The surface that the binder covers on its target, a quercetin dioxygenase-like cupin family protein from Amorphus, is built from several strands, the loops around them and a short helical stretch. It mixes acidic side chains with arginines, prolines and a tryptophan.

The target sequence is: MAGLSVTLDETTWHPWEDPEQGRDDRVSWTTVFPEHLAPVVGIADIDPGGALPRHYHAPVEIYHVIEGVGEVEIAGEIHSLREGVTAYVPANAWHETRNTGEGPLRILYFFPEARFEDVDYHFR

The binder is a nanobody of 113 residues, which starts as: DVQLQASGGGSVQAGGSLRLSCVASQNLNRFRKMGWYRQVPGSQRERVALIQGKSLLYAGSVEGRFTISRDNAKNSIYLQMNNLKPEDSAVYYCRATTRDYYWGQGTQVTVSS

All structures and changes in binding described here are computed, and none has been checked by experiment. Residues are numbered sequentially along each chain, not by an antibody scheme. Each design is made from, and compared with, the best one so far, called the parent sequence.

## R99K

Computationally, the binder carrying R99K binds comparably to the parent sequence. In CDR3, R99 lies against target E67 and forms salt bridges with E67 and E83, whereas lysine only grazes target E67 and P104. The bridges therefore seem dispensable, at least while a positive charge remains nearby. The swap is not kept.

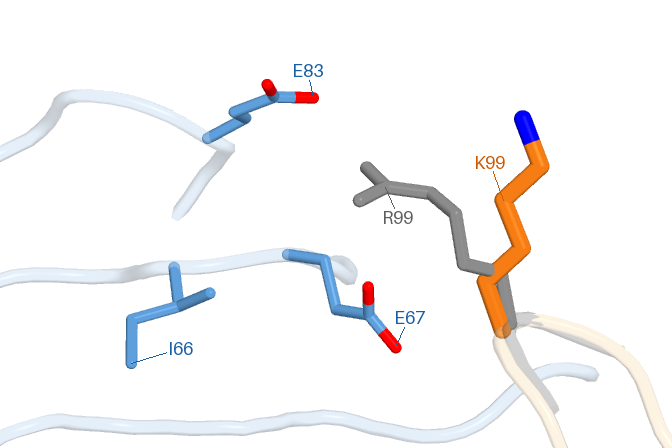
R99K is shown with the old side chain in gray, the new one in orange, and target I66, E67 and E83 in blue. Dashes in these pictures mark polar contacts in a single prediction; the description keeps to bonds found in a majority of the models.

## S55N

Predicted affinity with S55N is severely compromised. S55, in CDR2, rests against target W13 and hydrogen-bonds to its backbone. With asparagine, the binder cannot be placed reliably. A close approach to the backbone probably suits a short hydroxyl group better than a longer amide, and serine stays.

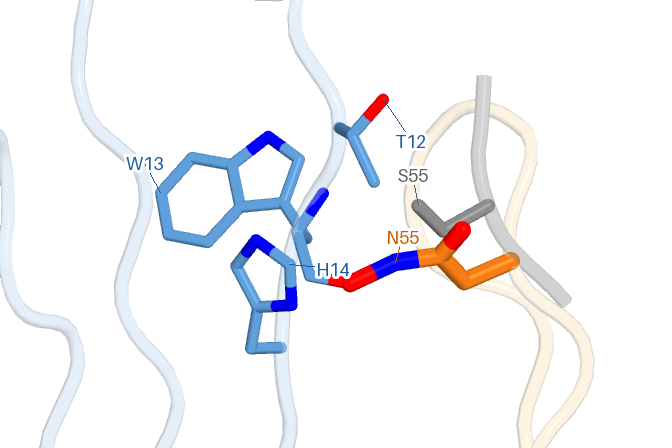
S55N is shown beside target T12, W13 and H14.

## Q52K

Once Q52K is in the sequence, affinity is expected to be much lower. This CDR2 glutamine leans on target W13 and hydrogen-bonds to target S28 and D45, while the lysine design has no dependable binding mode. Lysine might seem a natural partner for D45, but it can only donate hydrogen bonds, and the site may need the shape and dual role of an amide. Q52 is retained.

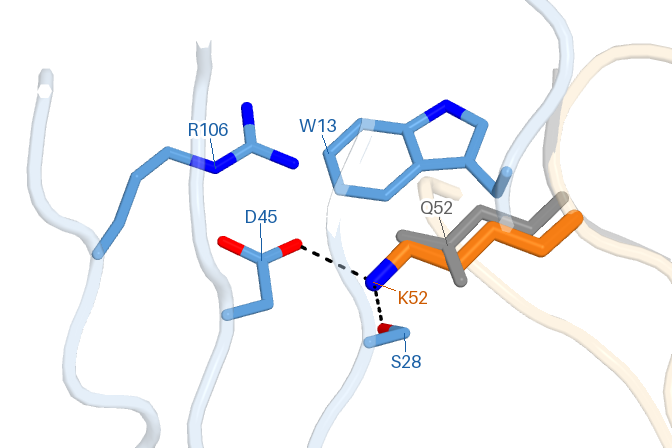
Q52K is shown among target W13, S28, D45 and R106.

## Y101K

In the calculations, the binder carrying Y101K compares unfavorably with the parent sequence. Y101, in CDR3, hydrogen-bonds to target D47 and packs against D47, P48, G103 and P104. The variant's position is uncertain, but a flexible, charged chain is plausibly a poor substitute for a ring lying on proline and glycine. Tyrosine stays.

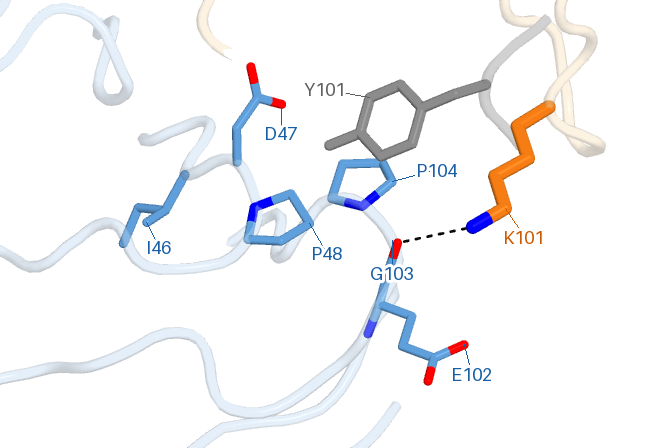
Y101K is shown with target I46, D47, P48, E102, G103 and P104.

## Q52W

Modelled affinity with Q52W is heavily compromised, and the swap is discarded. No trustworthy complex emerges to compare with glutamine's contacts at target W13, S28 and D45. As both an aromatic and a charged replacement fare badly, the position appears to depend on glutamine's particular size and hydrogen bonding.

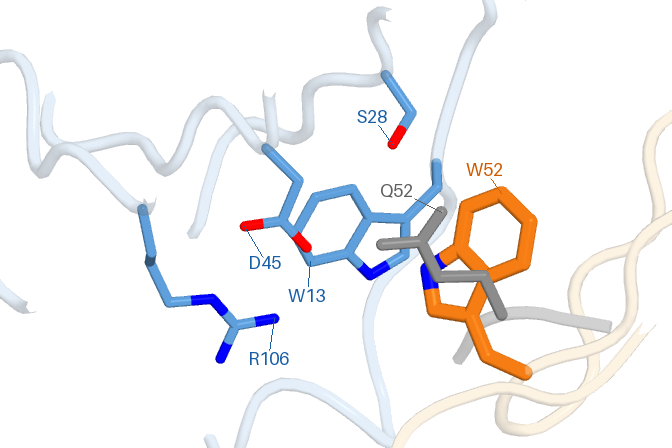
The Q52W variant is laid onto the earlier design's pose, beside target W13, S28, D45 and R106.

## Y58A

With Y58A in the sequence, predicted affinity is essentially unchanged. This CDR2 residue hydrogen-bonds to target R23 through its own backbone, which alanine does too, so the ring seems to add little. Neighboring binder L57 gains a contact with target P15, but the swap is not carried forward.

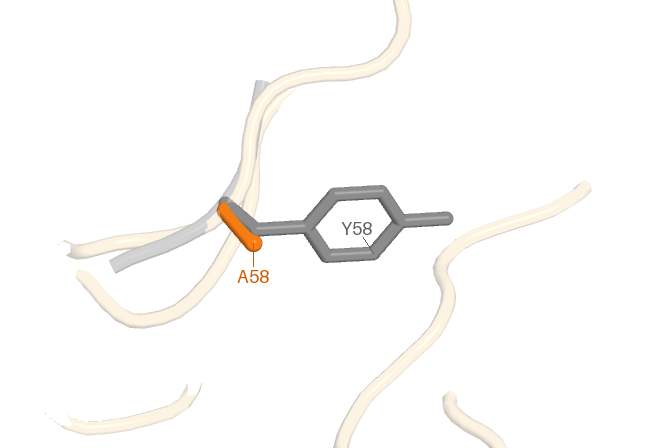
Y58A is shown with no target residue close enough to be drawn.

## R32W and G53W

Computationally, the binder carrying R32W and G53W binds far less well than the parent sequence. R32, in CDR1, forms a salt bridge with target E67 and lies against target R106 despite their like charges. G53, in CDR2, just brushes target L8, D9, T11 and W13. The double variant cannot be positioned with confidence. The lost charge, the added bulk or both could be responsible, and neither swap is kept.

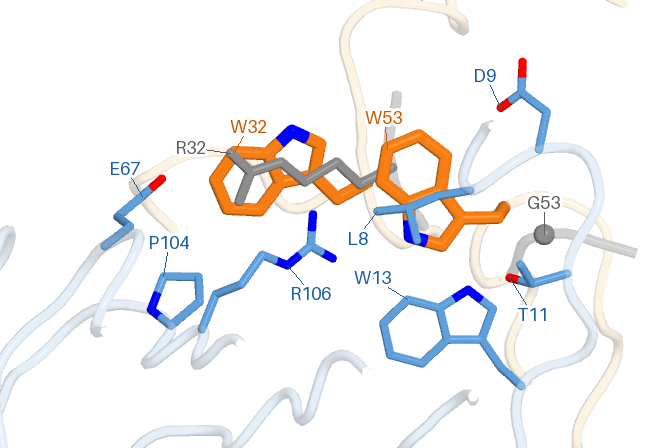
R32W and G53W are shown with target L8, D9, T11, W13, E67, P104 and R106.

## G53Q and L57M

Predicted affinity with G53Q and L57M together is about unaltered. Within CDR2, Q53 presses on target D9 and W13, which glycine hardly reached. M57 spreads over target W13, H14, P15 and S28, where leucine met only H14. However, binder K54 loses its backbone hydrogen bond to target T11, which may cancel the added packing. The parent sequence stands.

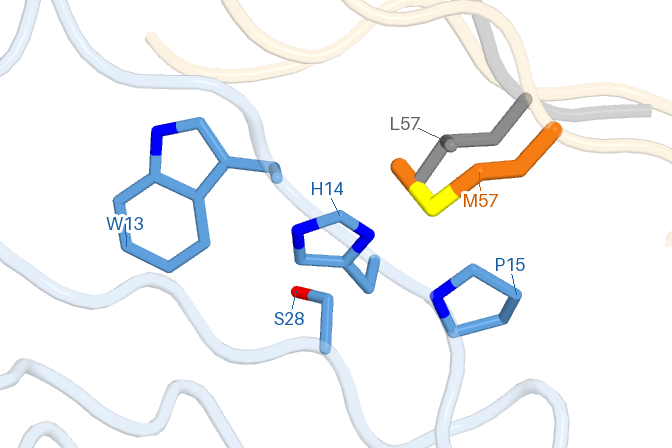
L57M is shown against target W13, H14, P15 and S28.

## G53Q

Once G53Q alone is in the sequence, affinity is expected to be lower. Glutamine packs against target W13, and binder K54 again loses its backbone bond to target T11, now bonding to the backbone of target E10. Binder L57 gains contact with target P15, while binder R32 no longer rests on target R106. This suggests that L57M offset a cost of G53Q in the previous design. Glycine stays.

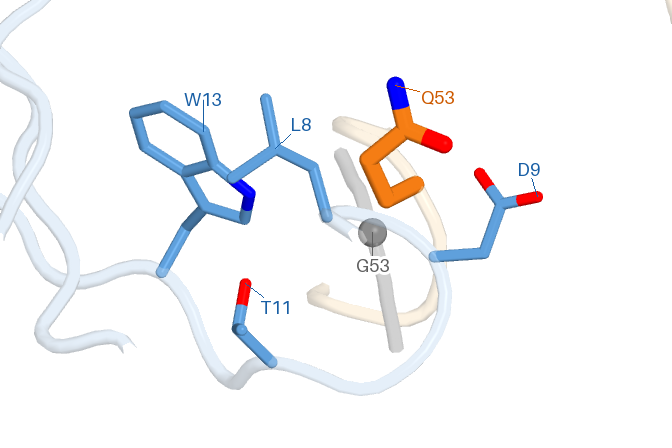
G53Q is shown near target L8, D9, T11 and W13.

## K33Y and D100Q

Computationally, the binder carrying K33Y and D100Q compares favorably with the parent sequence. In CDR1, K33's salt bridges to target D45 and D47 give way to a tyrosine resting on D45. In CDR3, D100 has no stable contact, and Q100 only skims target P104. Elsewhere, binder L57 reaches target W13 and binder E63 pairs with target R23, although binder Y101 stops packing against target D47.

The ring may fit better than lysine, or removing a carboxylate may help near an acidic surface; the two effects cannot be separated. Both swaps enter the parent sequence.

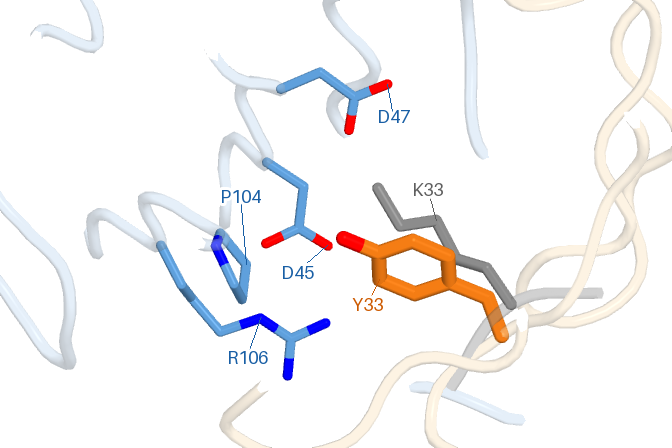
K33Y is shown with target D45, D47, P104 and R106.

## M34V

Computed affinity with M34V is compromised. Neither side chain at this CDR1 position makes a lasting contact with the target, yet packing is lost between binder Y33 and target D45, and between binder K54 and target T11. This position usually points into a nanobody's core, so the shorter, branched valine may support the loops less well. Methionine is retained.

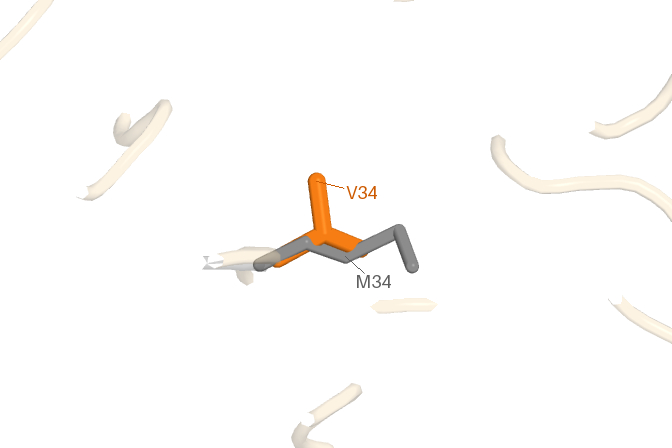
M34V is shown with no target residue near enough to appear.

## L56E

With L56E in the sequence, predicted affinity is higher. Neither leucine nor glutamate at this CDR2 position touches the target consistently, so the contacts do not explain the gain. L56E joins K33Y and D100Q in the parent sequence.

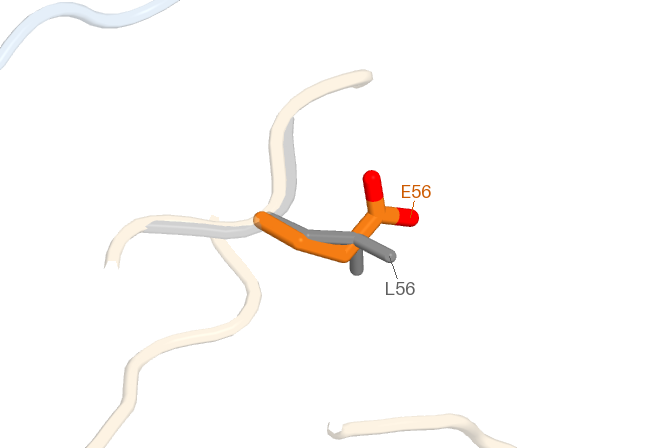
L56E is shown with no target residue within drawing range.

## G53V

In the calculations, the binder carrying G53V binds much less well than the parent sequence. Valine packs against target D9, which glycine only brushed, but binder Q52 trades its hydrogen bonds to target S28 and D45 for one to W13. Binder R47 loses a salt bridge to target D47 and bonds to target S28, while binder Y33 bonds to target D45. As with glutamine, a side chain here seems to disturb its CDR2 neighbors, and the swap is dropped.

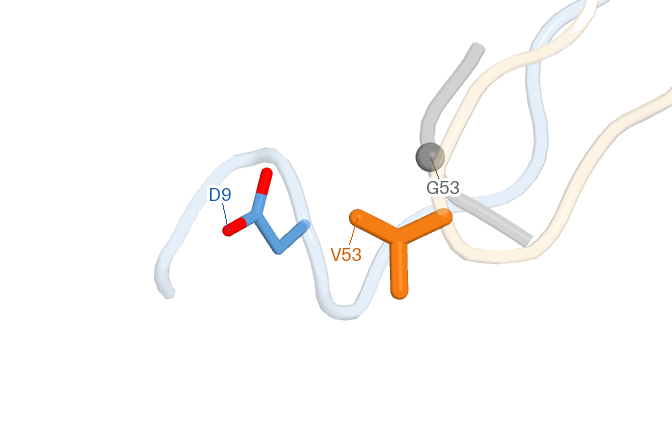
G53V is shown beside target D9, with the old binder laid onto the new pose.

## K54Y

Predicted affinity with K54Y is severely compromised. K54, in CDR2, lies along target E10 and T11 and shares a backbone-to-backbone hydrogen bond with T11. Tyrosine instead rests on target D9. Losing that bond, along with a positive charge beside an acidic stretch, probably accounts for the decline. Lysine stays.

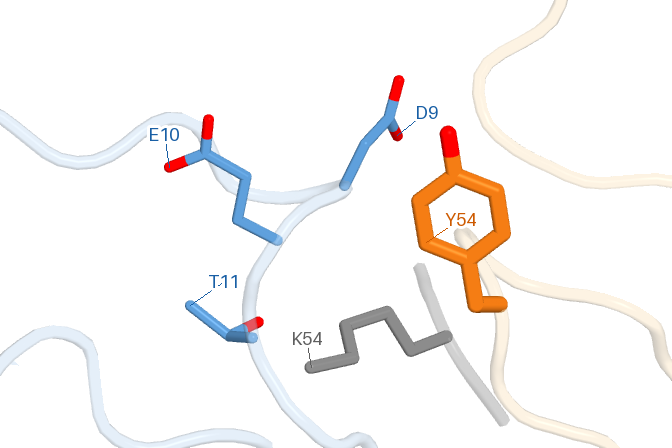
K54Y is shown with target D9, E10 and T11.

## R95N

Once R95N is in the sequence, affinity is expected to be higher. R95, at the start of CDR3, forms a salt bridge with target D47, whereas asparagine has no persistent contact. The binder's framework residues Y37 and R47 now pack against that aspartate. Binder R47 also gains a hydrogen bond to target S28, giving up its packing and backbone bond at target D25. The smaller residue may let the framework settle around target D47. The swap is carried forward.

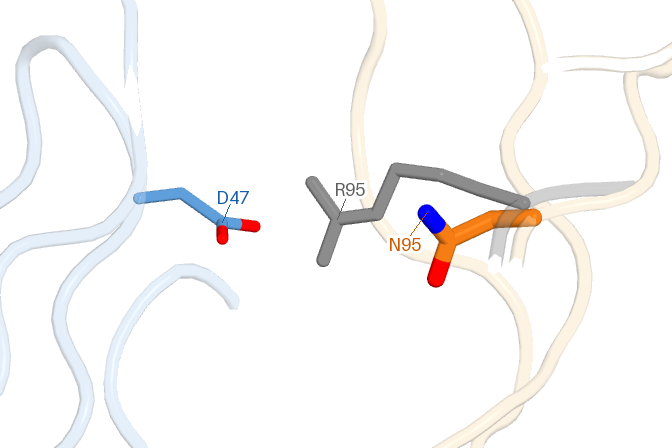
R95N is shown beside target D47.

## Y101R

Computationally, the binder carrying Y101R compares very unfavorably with the parent sequence. Arginine replaces tyrosine's hydrogen bond to target D47 with a salt bridge and still meets target P48 and P104, but not G103. Binder Y33 gains a hydrogen bond to target D47, while binder Y37 and R47 stop packing there, and R47 shifts from target S28 back to D25. The new charge pair apparently cannot repay the loss of the ring and the framework contacts. Tyrosine is retained.

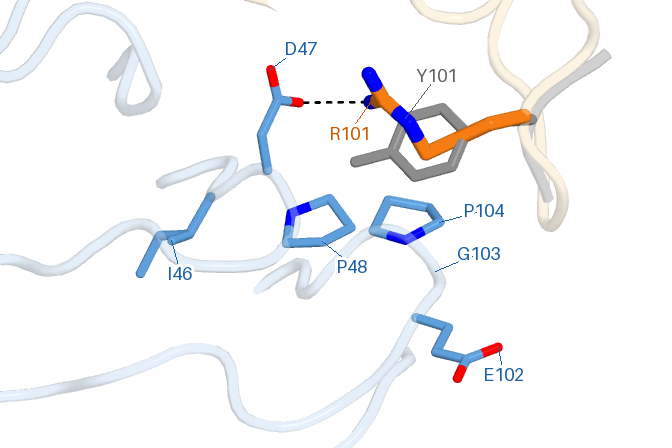
Y101R is shown among target I46, D47, P48, E102, G103 and P104.

## Y101D

Modelled affinity with Y101D is greatly compromised, and the swap is not kept. No reliable arrangement of the complex is found. Aspartate is probably too short to cover target P48, G103 and P104 as tyrosine does, and it may repel target D47. Since positive replacements also fare poorly, loss of the phenolic side chain is the likelier common cause.

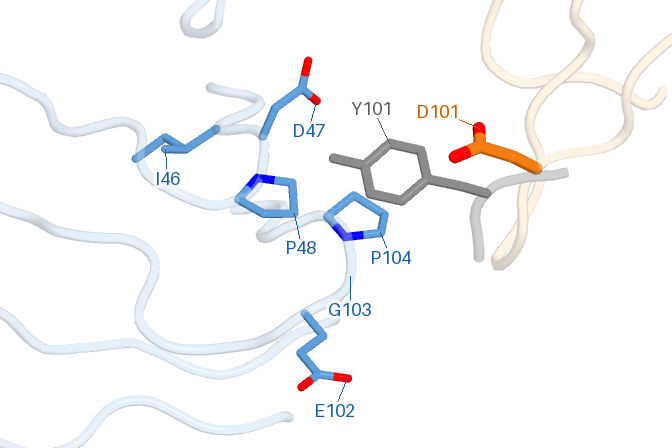
Y101D is shown near target I46, D47, P48, E102, G103 and P104.

## What the target favors

The best design carries K33Y, L56E, R95N and D100Q. It is predicted to bind far better than the starting nanobody, and its interface is modelled with confidence.

Its sequence is: DVQLQASGGGSVQAGGSLRLSCVASQNLNRFRYMGWYRQVPGSQRERVALIQGKSELYAGSVEGRFTISRDNAKNSIYLQMNNLKPEDSAVYYCNATTRQYYWGQGTQVTVSS

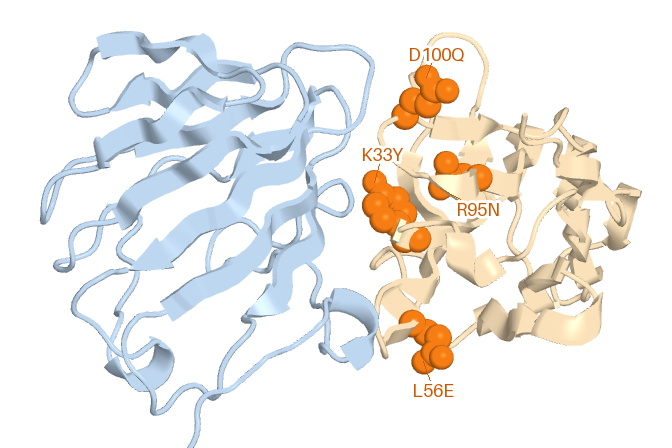
The whole final complex is shown with the target in pale blue, the binder in pale orange, and the side chains that differ from the start as orange spheres.

The predictions favor a CDR2 that fits closely around target T11 and W13. That means glutamine at binder position 52 to bond with target S28 and D45, glycine at 53, lysine at 54 with its backbone paired to target T11, and a small serine at 55. Leucine at 57 covers target W13 and H14, and methionine may also serve, though it is seen only alongside G53Q. In CDR3, they favor tyrosine at 101, with a hydrogen bond to target D47 and packing against target P48, G103 and P104. Binder positions 58 and 99 are more forgiving, accepting alanine and lysine respectively.

Although the site is rich in acidic residues, the predictions do not simply reward positive charge. Around target D45 and D47, they favor a neutral asparagine at binder position 95, with framework Y37 and R47 against the target, and tyrosine at 33 when paired with glutamine at 100. Away from direct contact, they prefer glutamate to leucine at 56 and methionine to valine at 34. The changes they disfavor are a charged residue at 101, a side chain added on its own at 53, and replacements at 52, 54 or 55 that put the hydrogen bonds of CDR2 at risk.